Edits to an antibody Fv against a TfoX C-terminal domain-containing protein

The target was a TfoX C-terminal domain-containing protein from Planctomycetota.

Target sequence: MLTWACVGESSMSSKIRMLRNIGPLSSRWLRDAGLIFVDQLRSLGPVAVYQLLQSKGYPVSRNLLWALAAGLQDRDWRELTLDEKSQLEKQLLE

Starting Fv, with VH and VL each numbered sequentially: VH: EVQLVESGGGVVQPGGSLRLSCVASGFTVRNYIMNWVRQAPGKGLEWVAFVTPEFGFKYYAESVRGRFTISRDDSKNTVFLQMDSLRPEDTAIYYCAKNGDPDPRLGLAFVFEHWGQGTLVTVSS VL: QSALTQPASVSGSPGQSITISCTGTTSDVVDYDYVSWYQQHPGKAPKAIIFDVSKRPSGISNRFSGSKFGNTASLTISGLQAEDEADYYCAADASNTPMLFGGGTKVTVL

Folding the sequences together gives this model.
């Protein structure tokens, strides 16, 4: 636990609110859930973050999942392939 | 009722170490952002560190990075601040603070909603 | 720039309105949509009085109001009372830190 946290702490990543595909509303939901920095999203992965917001009662849709996954890769969410979306959907079922 | 009780403050020489504790009651620390905020005598407030809900990501003010470690023990409903390599400028009252409810309808998630009464740390040569 | 600038002191007579400013740098450094204000009486822990620029927590008098314009947030205390004599701190979300406090303002009731 401490070794991972120490590695991540020395290089403060950019804020999620600046991430491609993330608008003001999604940014507010993520921030309120304690997700402020992109390295948190990268560490947890987009599926876990989506499920966290869903479990806390935020009215999320699959578009948010696509937005998070694509944003981590600096891509427009509409560029995700059917295969990429299918892989994300499989992780939701696990 | 929400309560936060800090302890572990004291007098220590420069280069020394202290471990602060914040025992919480009336809520589950794992579900909230938990912070340490300090106030040097006669000075303003300075955010020191927080730990995020559930997965426990930790973030620090630049002034303490590499010297201080925040941690959380969910089984004891307690937050800690390990302070190493202490300097005279670390002299302050250290407050434990709980952020507000993450319920999206309330909007209080990034408000320091509840504070303890603080514990004094004095670093003097 | 990491600090929010507040006046060191503001004074007023009972019944007056006073305003405390909180000025930071540009909005790409400080997120002015998430300004909060804290009241601290001598020897006590701070207490939240305003969040999200202008909203009041439960139990806070409507004599306290908040606003923003450009890179400045403001706290207004109307109907000033003796118990309002305290230190007041703004806090805001900033680009490289989750919470940035202003330097504090001592309010004196004359």
């Amino acid at each position: 636990m401490l070794t991972w946290a120490c590695v991540g702490e020395s290089s403060m990543s950019s804020k999620i609110r600046m991430l491609r595909n993330i608008g003001p509303l999604s940014s507010r939901w993520l921030r309120d859930a304690g997700l402020i920095f992109v390295d948190q999203l990268r560490s947890l992965g987009p599926v876990a973050v989506y499920q966290l917001l869903q479990s806390k009662g935020y009215p999320v849709s699959r578009n948010l999942l696509w937005a998070l996954a694509a944003g981590l890769q600096d891509r427009d969410w509409r560029e995700l392939t059917l295969d990429e979306k299918s892989q994300l959907e499989k992780q939701l079922l696990e | 009722e929400v309560q936060l009780v800090e302890s572990g403050g004291g007098v220590v020489q420069p280069g020394g170490s202290l471990r602060l504790s914040c025992v919480a009651s009336g809520f589950t620390v794992r579900n909230y952002i938990m912070n340490w905020v300090r106030q040097a005598p006669g000075k303003g407030l300075e955010w020191v560190a927080f730990v995020t809900p559930e997965f426990g990501f930790k973030y620090y003010a630049e002034s303490v990075r590499g010297r201080f470690t925040i941690s959380r023990d969910d089984s004891k409903n307690t937050v800690f601040l390990q302070m190493d390599s202490l300097r005279p400028e670390d002299t302050a009252i250290y407050y434990c603070a709980k952020n507000g409810d993450p319920d999206p309808r309330l909007g209080l998630a990034f408000v320091f909603e509840h504070w303890g009464q603080g514990t004094l740390v004095t670093v003097s040569s | 720039q990491s600090a929010l600038t507040q006046p060191a002191s503001v004074s007023g007579s009972p019944g007056q309105s006073i305003t405390i400013s909180c000025t930071g740098t540009t909005s790409d450094v400080v997120d002015y949509d998430y300004v909060s204000w804290y009241q601290q009486h001598p020897g006590k822990a701070p207490k939240a009085i305003i969040f999200d620029v202008s909203k009041r927590p439960s139990g806070i008098s409507n004599r306290f109001s908040g606003s923003k314009f450009g890179n400045t947030a403001s706290l207004t205390i109307s109907g000033l009372q003796a118990e309002d004599e305290a230190d007041y701190y703004c806090a805001a979300d900033a680009s490289n830190t989750p919470m940035l406090f202003g330097g504090g303002t001592k309010v004196t009731v004359l």

All structures and binding outcomes here are computed predictions, and none was tested by experiment.

In round 1, with VH L108T + A109G + F110W in place, the binder was predicted to bind better than the starting design. All three positions lay in CDR-H3. VH W110 rested against target R31 and I36, as the phenylalanine had, and its larger ring may have covered them more fully. VH G109 only grazed target D32, which the alanine had leaned on, and VH 108 had no lasting contact in either form. No edit could be credited alone, and the three together became the running best.

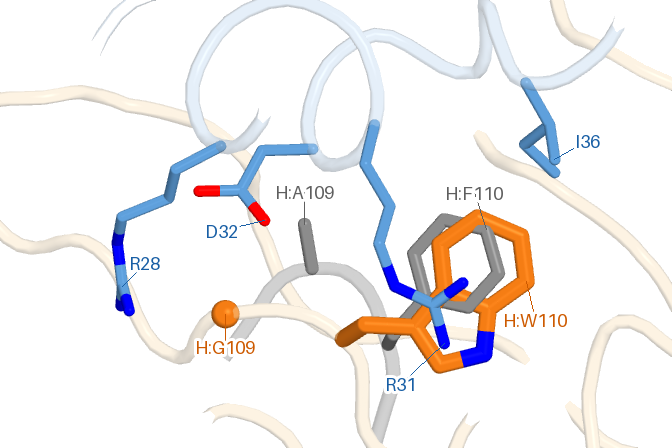
VH F110W and A109G near target R28, R31, D32 and I36, with old side chains gray, new ones orange and target residues blue. Here and below, any dashes link polar atoms that lie close in one sampled model; the text counts only contacts that most of the models share.

After VL V30L in round 2, the binder was expected to bind as before. Neither valine nor leucine at this CDR-L1 position engaged the target. Elsewhere, VH R65 lost contact with target S10 and S11 at no evident cost. The edit was not kept.

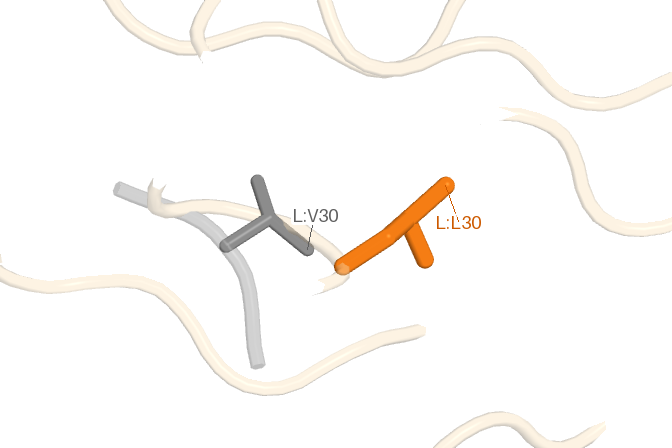
VL V30L, with no target residue near enough to be drawn.

In the round 3 model, VL A94G appeared to leave the binder no better or worse at binding. This CDR-L3 residue hydrogen-bonded to target K15 through its backbone, which glycine could do as well as alanine. The running best was unchanged.

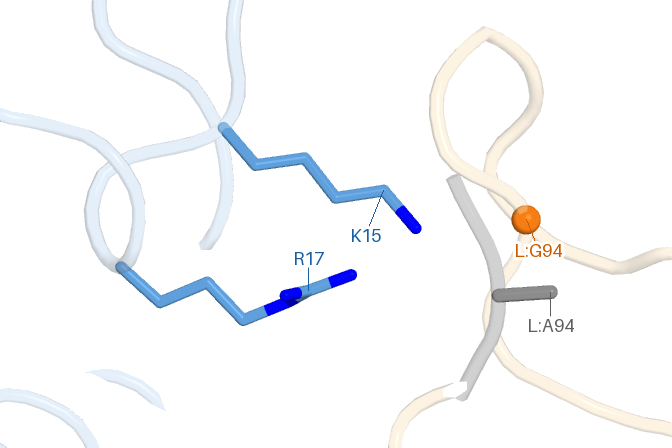
VL A94G beside target K15 and R17.

What VH Y32S produced in round 4 was tighter predicted binding. Neither residue at this CDR-H1 position held a contact with the target, but in CDR-H3 the backbone of VH G107 gained a hydrogen bond to target R28, while that of VH P102 lost one to target Y58. Removing the bulky ring may have let the neighboring loop settle differently. The edit joined the running best.

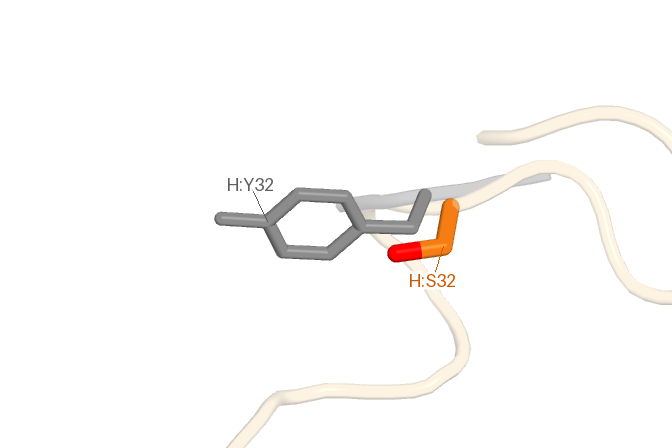
VH Y32S, with no target residue within drawing range.

With VH G107P in place in round 5, the binder was predicted to bind far worse. Proline lay against target R28 and W29, but the glycine's backbone hydrogen bond to R28 disappeared, as did a bond from VH W110 to the backbone of target R31. VH T108 gained a backbone bond to target D32. Proline restricts the backbone and lacks an amide hydrogen, which may have unsettled CDR-H3 in this particular design. Glycine was retained.

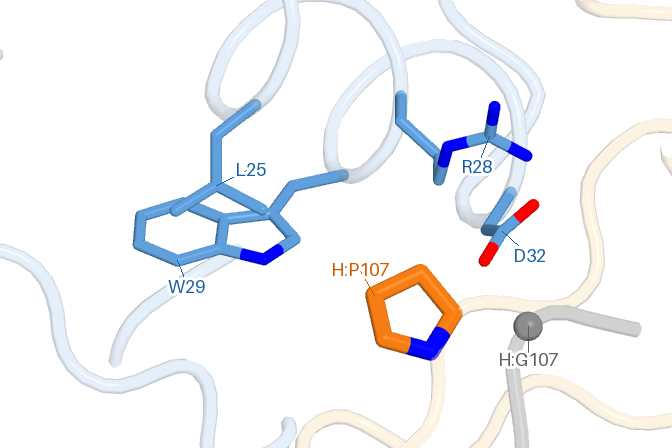
VH G107P near target L25, R28, W29 and D32.

After VH F57N in round 6, the binder was expected to bind much more loosely. The CDR-H2 phenylalanine had covered target Q40, S43 and L44, whereas with asparagine the complex could not be modelled reliably. A small polar amide was presumably a poor substitute for a broad nonpolar ring on this helical patch. The edit was dropped.

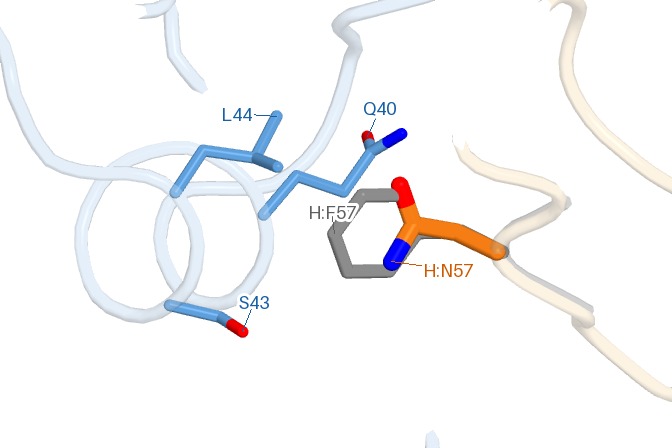
VH F57N beside target Q40, S43 and L44.

In the round 7 model, VL V30G + N96T + P98A appeared to leave the binder worse at binding. In CDR-L3, VL A98 gave up the proline's contact with target M12 and only brushed K15, while VL 96 stayed marginal to M12. VL G30 made no contact, although VL S27 and VL Y32 gained hydrogen bonds to target R17. The salt bridge from VH E54 to target K56 was lost, along with the bonds from VH G107 to target R28 and VH W110 to target R31. These losses may have outweighed the gains, and none of the edits was kept.

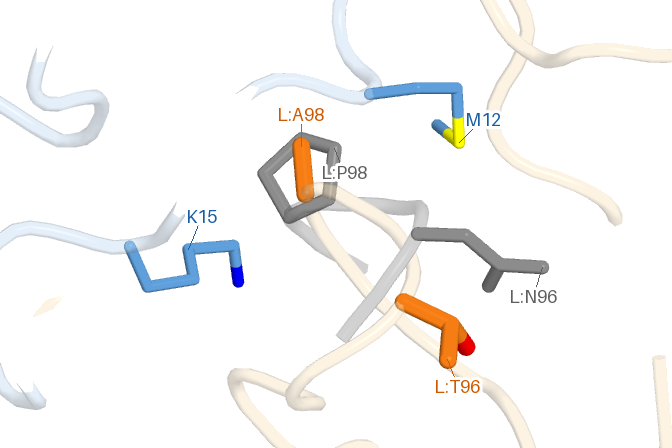
VL P98A and N96T near target M12 and K15.

What VH P53Q + P104D + W110L produced in round 8 was much weaker predicted binding. VH Q53 in CDR-H2 sat closer to target A33 and G34 than the proline had and bonded to the backbone of target D32. However, VH D104 lost the proline's contact with target Y58, VH L110 reached neither target R31 nor I36, and VH G107 lost its bond to target R28. The weakened CDR-H3 contacts were the likeliest cause, though the edits were not separated. All three were discarded.

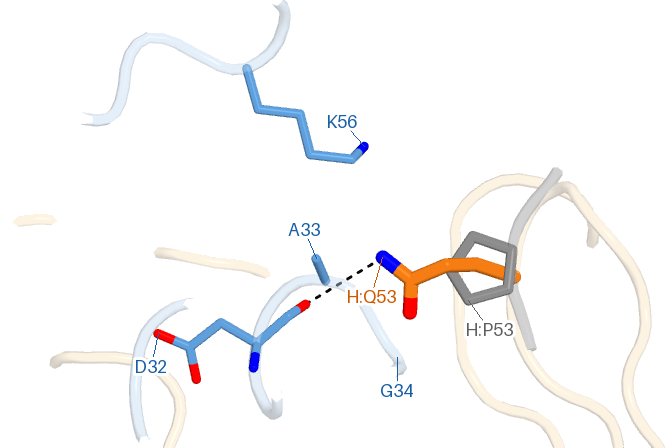
VH P53Q among target D32, A33, G34 and K56.

With VH E54D + VL A94G in place in round 9, the binder was predicted to bind better. VH D54 kept the salt bridge to target K56, and VL G94 kept the backbone bond to target K15. Since VL A94G alone had been neutral in an earlier design, the shorter, less flexible acid was the more probable contributor, but the unchanged contacts did not explain the gain. Both edits entered the running best.

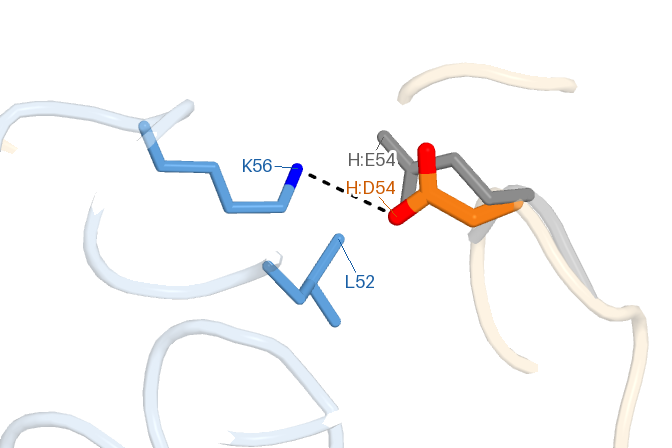
VH E54D beside target L52 and K56.

After VH T52S in round 10, the binder was predicted to bind more loosely. Both residues at this CDR-H2 position touched target G34, so the contacts gave no clear reason. Threonine's methyl group may have filled space beside the glycine or steadied the loop. Threonine was retained.

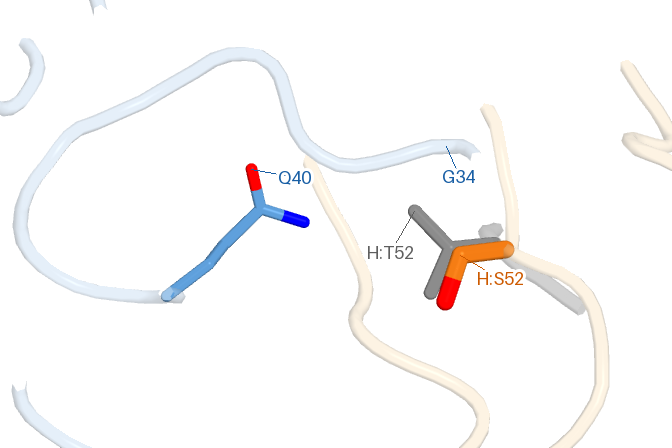
VH T52S near target G34 and Q40.

In the round 11 model, VL D93Y appeared to leave the binder far worse at binding. The CDR-L3 aspartate had formed salt bridges with target K15, R17 and R31, and with tyrosine no dependable binding arrangement emerged. A bulky neutral ring probably could neither fit this basic cluster nor offset its charge. The edit was rejected.

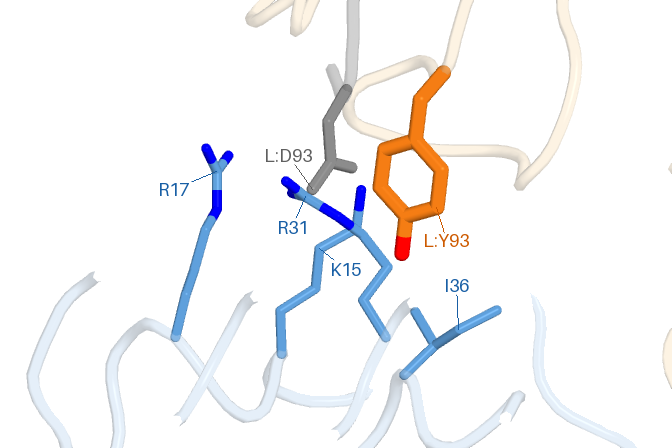
VL D93Y among target K15, R17, R31 and I36.

What VH F57V + VL Y32V + VL Y34R produced in round 12 was much weaker predicted binding. VH V57 touched target Q40 but no longer S43 or L44. In CDR-L1, VL V32 lost the tyrosine's hold on target R17. VL Y34 had hydrogen-bonded to target S27 and the R28 backbone and lain against R28 and R31, whereas the arginine formed a salt bridge with target D32 but brought positive charge close to R28. The binder shifted on the target, and the new contacts apparently did not make up for three lost aromatic rings. The set was not carried forward.

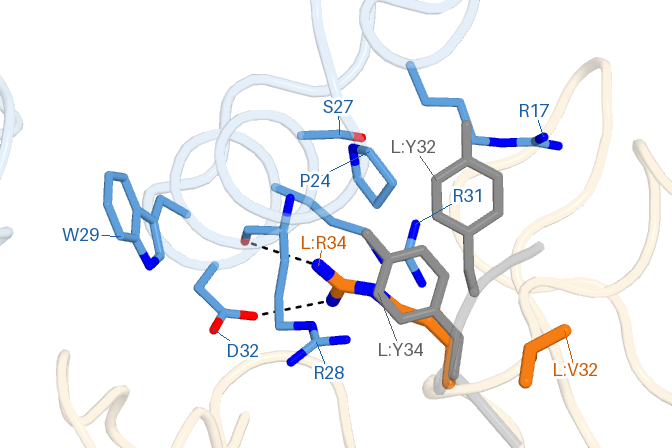
VL Y34R and Y32V near target R17, P24, S27, R28, W29, R31 and D32.

With VH F55Y + VH G107P + VL V30L in place in round 13, the binder was predicted to bind about the same. VH Y55 in CDR-H2 kept the phenylalanine's contacts with target L44 and L52, and VL L30 now reached target K15 and R17. VH P107 again traded the bond to target R28 for contact with R28 and W29, while the backbones of VH T108 and VH G109 bonded to target D32 and R31, respectively. These additions may explain why proline was tolerated here, unlike in round 5. The running best stood.

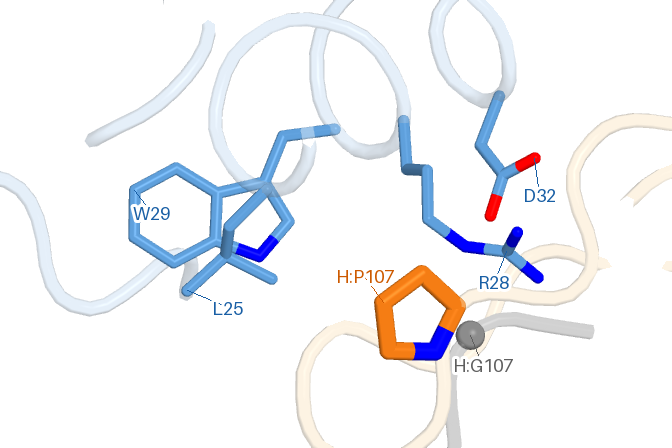
VH G107P beside target L25, R28, W29 and D32.

After VH F55Y + VL V30L in round 14, the binder was expected to bind as before. VH Y55 again lay against target L44 and L52, its hydroxyl adding no evident bond, and VL L30 stayed clear of the target. Comparison with round 13 suggested that VH G107P had made little net difference in this background. Neither edit was kept.

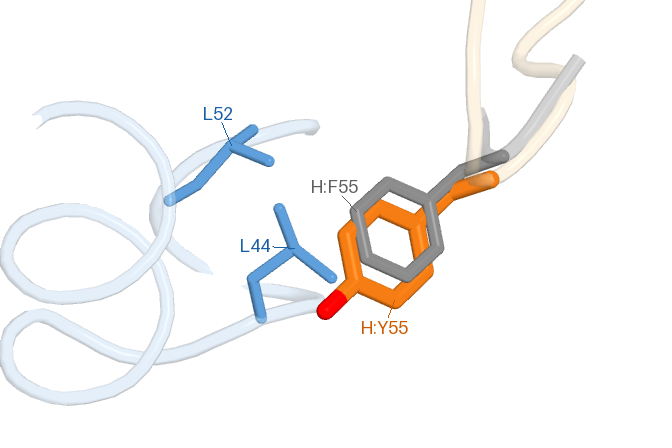
VH F55Y beside target L44 and L52.

In the round 15 model, VH Y59F + VH G109Y + VL S27F appeared to leave the binder far worse at binding. VH F59 in CDR-H2 preserved contact with target M12, F37 and Q40 and added S10 and S11, while VH Y109 and VH T108 engaged target D32. In CDR-L1, VL F27 lost the serine's hydrogen bonds to target R17. That was the clearest loss, although a large ring at VH 109 may also have strained CDR-H3. The edits were dropped.

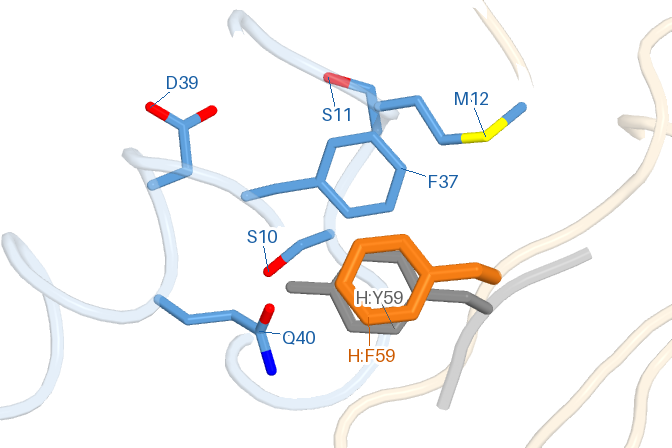
VH Y59F near target S10, S11, M12, F37, D39 and Q40.

What VH F57S + VH Y59F + VL G94D produced in round 16 was much weaker predicted binding. VH S57 only skimmed target G8 and Q40, leaving S43 and L44 uncovered, and the binder moved. VH F59 kept its contacts with target M12, F37 and Q40, and VL D94 kept the backbone bond to target K15. Loss of the VH F57 ring was the likeliest cause, consistent with rounds 6 and 12, though the other edits could not be cleared. The running best was unchanged.

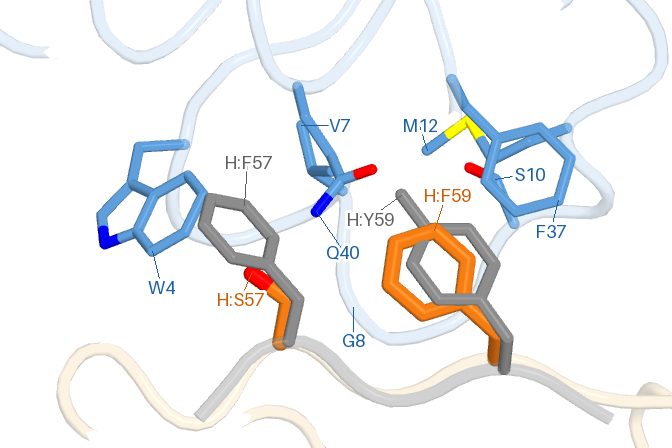
VH Y59F and F57S near target W4, V7, G8, S10, M12, F37 and Q40.

The best design overall came from round 9 and carried VH Y32S + E54D + L108T + A109G + F110W with VL A94G. It was predicted to bind far better than the starting design, with moderate confidence in the modelled interface.

Final Fv: VH: EVQLVESGGGVVQPGGSLRLSCVASGFTVRNSIMNWVRQAPGKGLEWVAFVTPDFGFKYYAESVRGRFTISRDDSKNTVFLQMDSLRPEDTAIYYCAKNGDPDPRLGTGWVFEHWGQGTLVTVSS VL: QSALTQPASVSGSPGQSITISCTGTTSDVVDYDYVSWYQQHPGKAPKAIIFDVSKRPSGISNRFSGSKFGNTASLTISGLQAEDEADYYCAADGSNTPMLFGGGTKVTVL

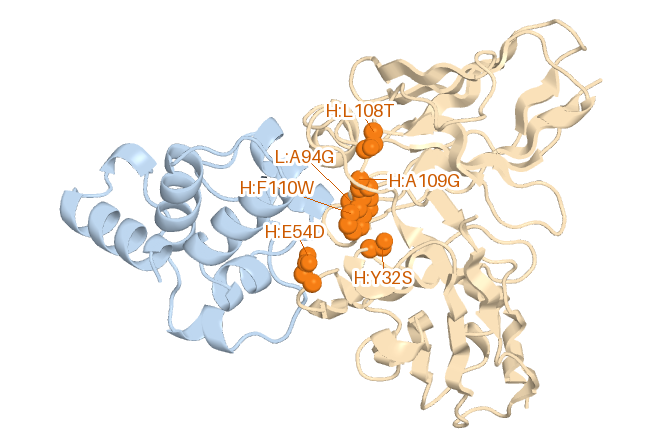
The whole final complex, with the target pale blue, the binder pale orange and side chains that differ from the start as orange spheres.

For this target, the predictions favored an acid at VL 93 facing the basic cluster of target K15, R17 and R31, and aspartate at VH 54 opposite target K56. The preferred design also paired VL D52 with target R28 and used hydrogen-bonding residues in CDR-L1, with VL S27 and VL Y32 at target R17 and VL Y34 at target S27 and R28. Rings carried most of the remaining interface: VH F57 over target Q40, S43 and L44, phenylalanine or tyrosine at VH 55 against target L44 and L52, VH Y59 at target M12 and F37, VH W110 over target R31 and I36, and VH P104 at target Y58. Serine at VH 32 and threonine at VH 52 were also favored, whereas VL 30 and VL 94 tolerated conservative changes.

The predictions argued most directly against replacing VH F57 with a small polar residue or VL D93 with a neutral ring. Proline at VH 107 was neutral at best. Combined edits also cautioned against shrinking VH W110, removing the CDR-L1 hydrogen bonds or placing positive charge beside target R28.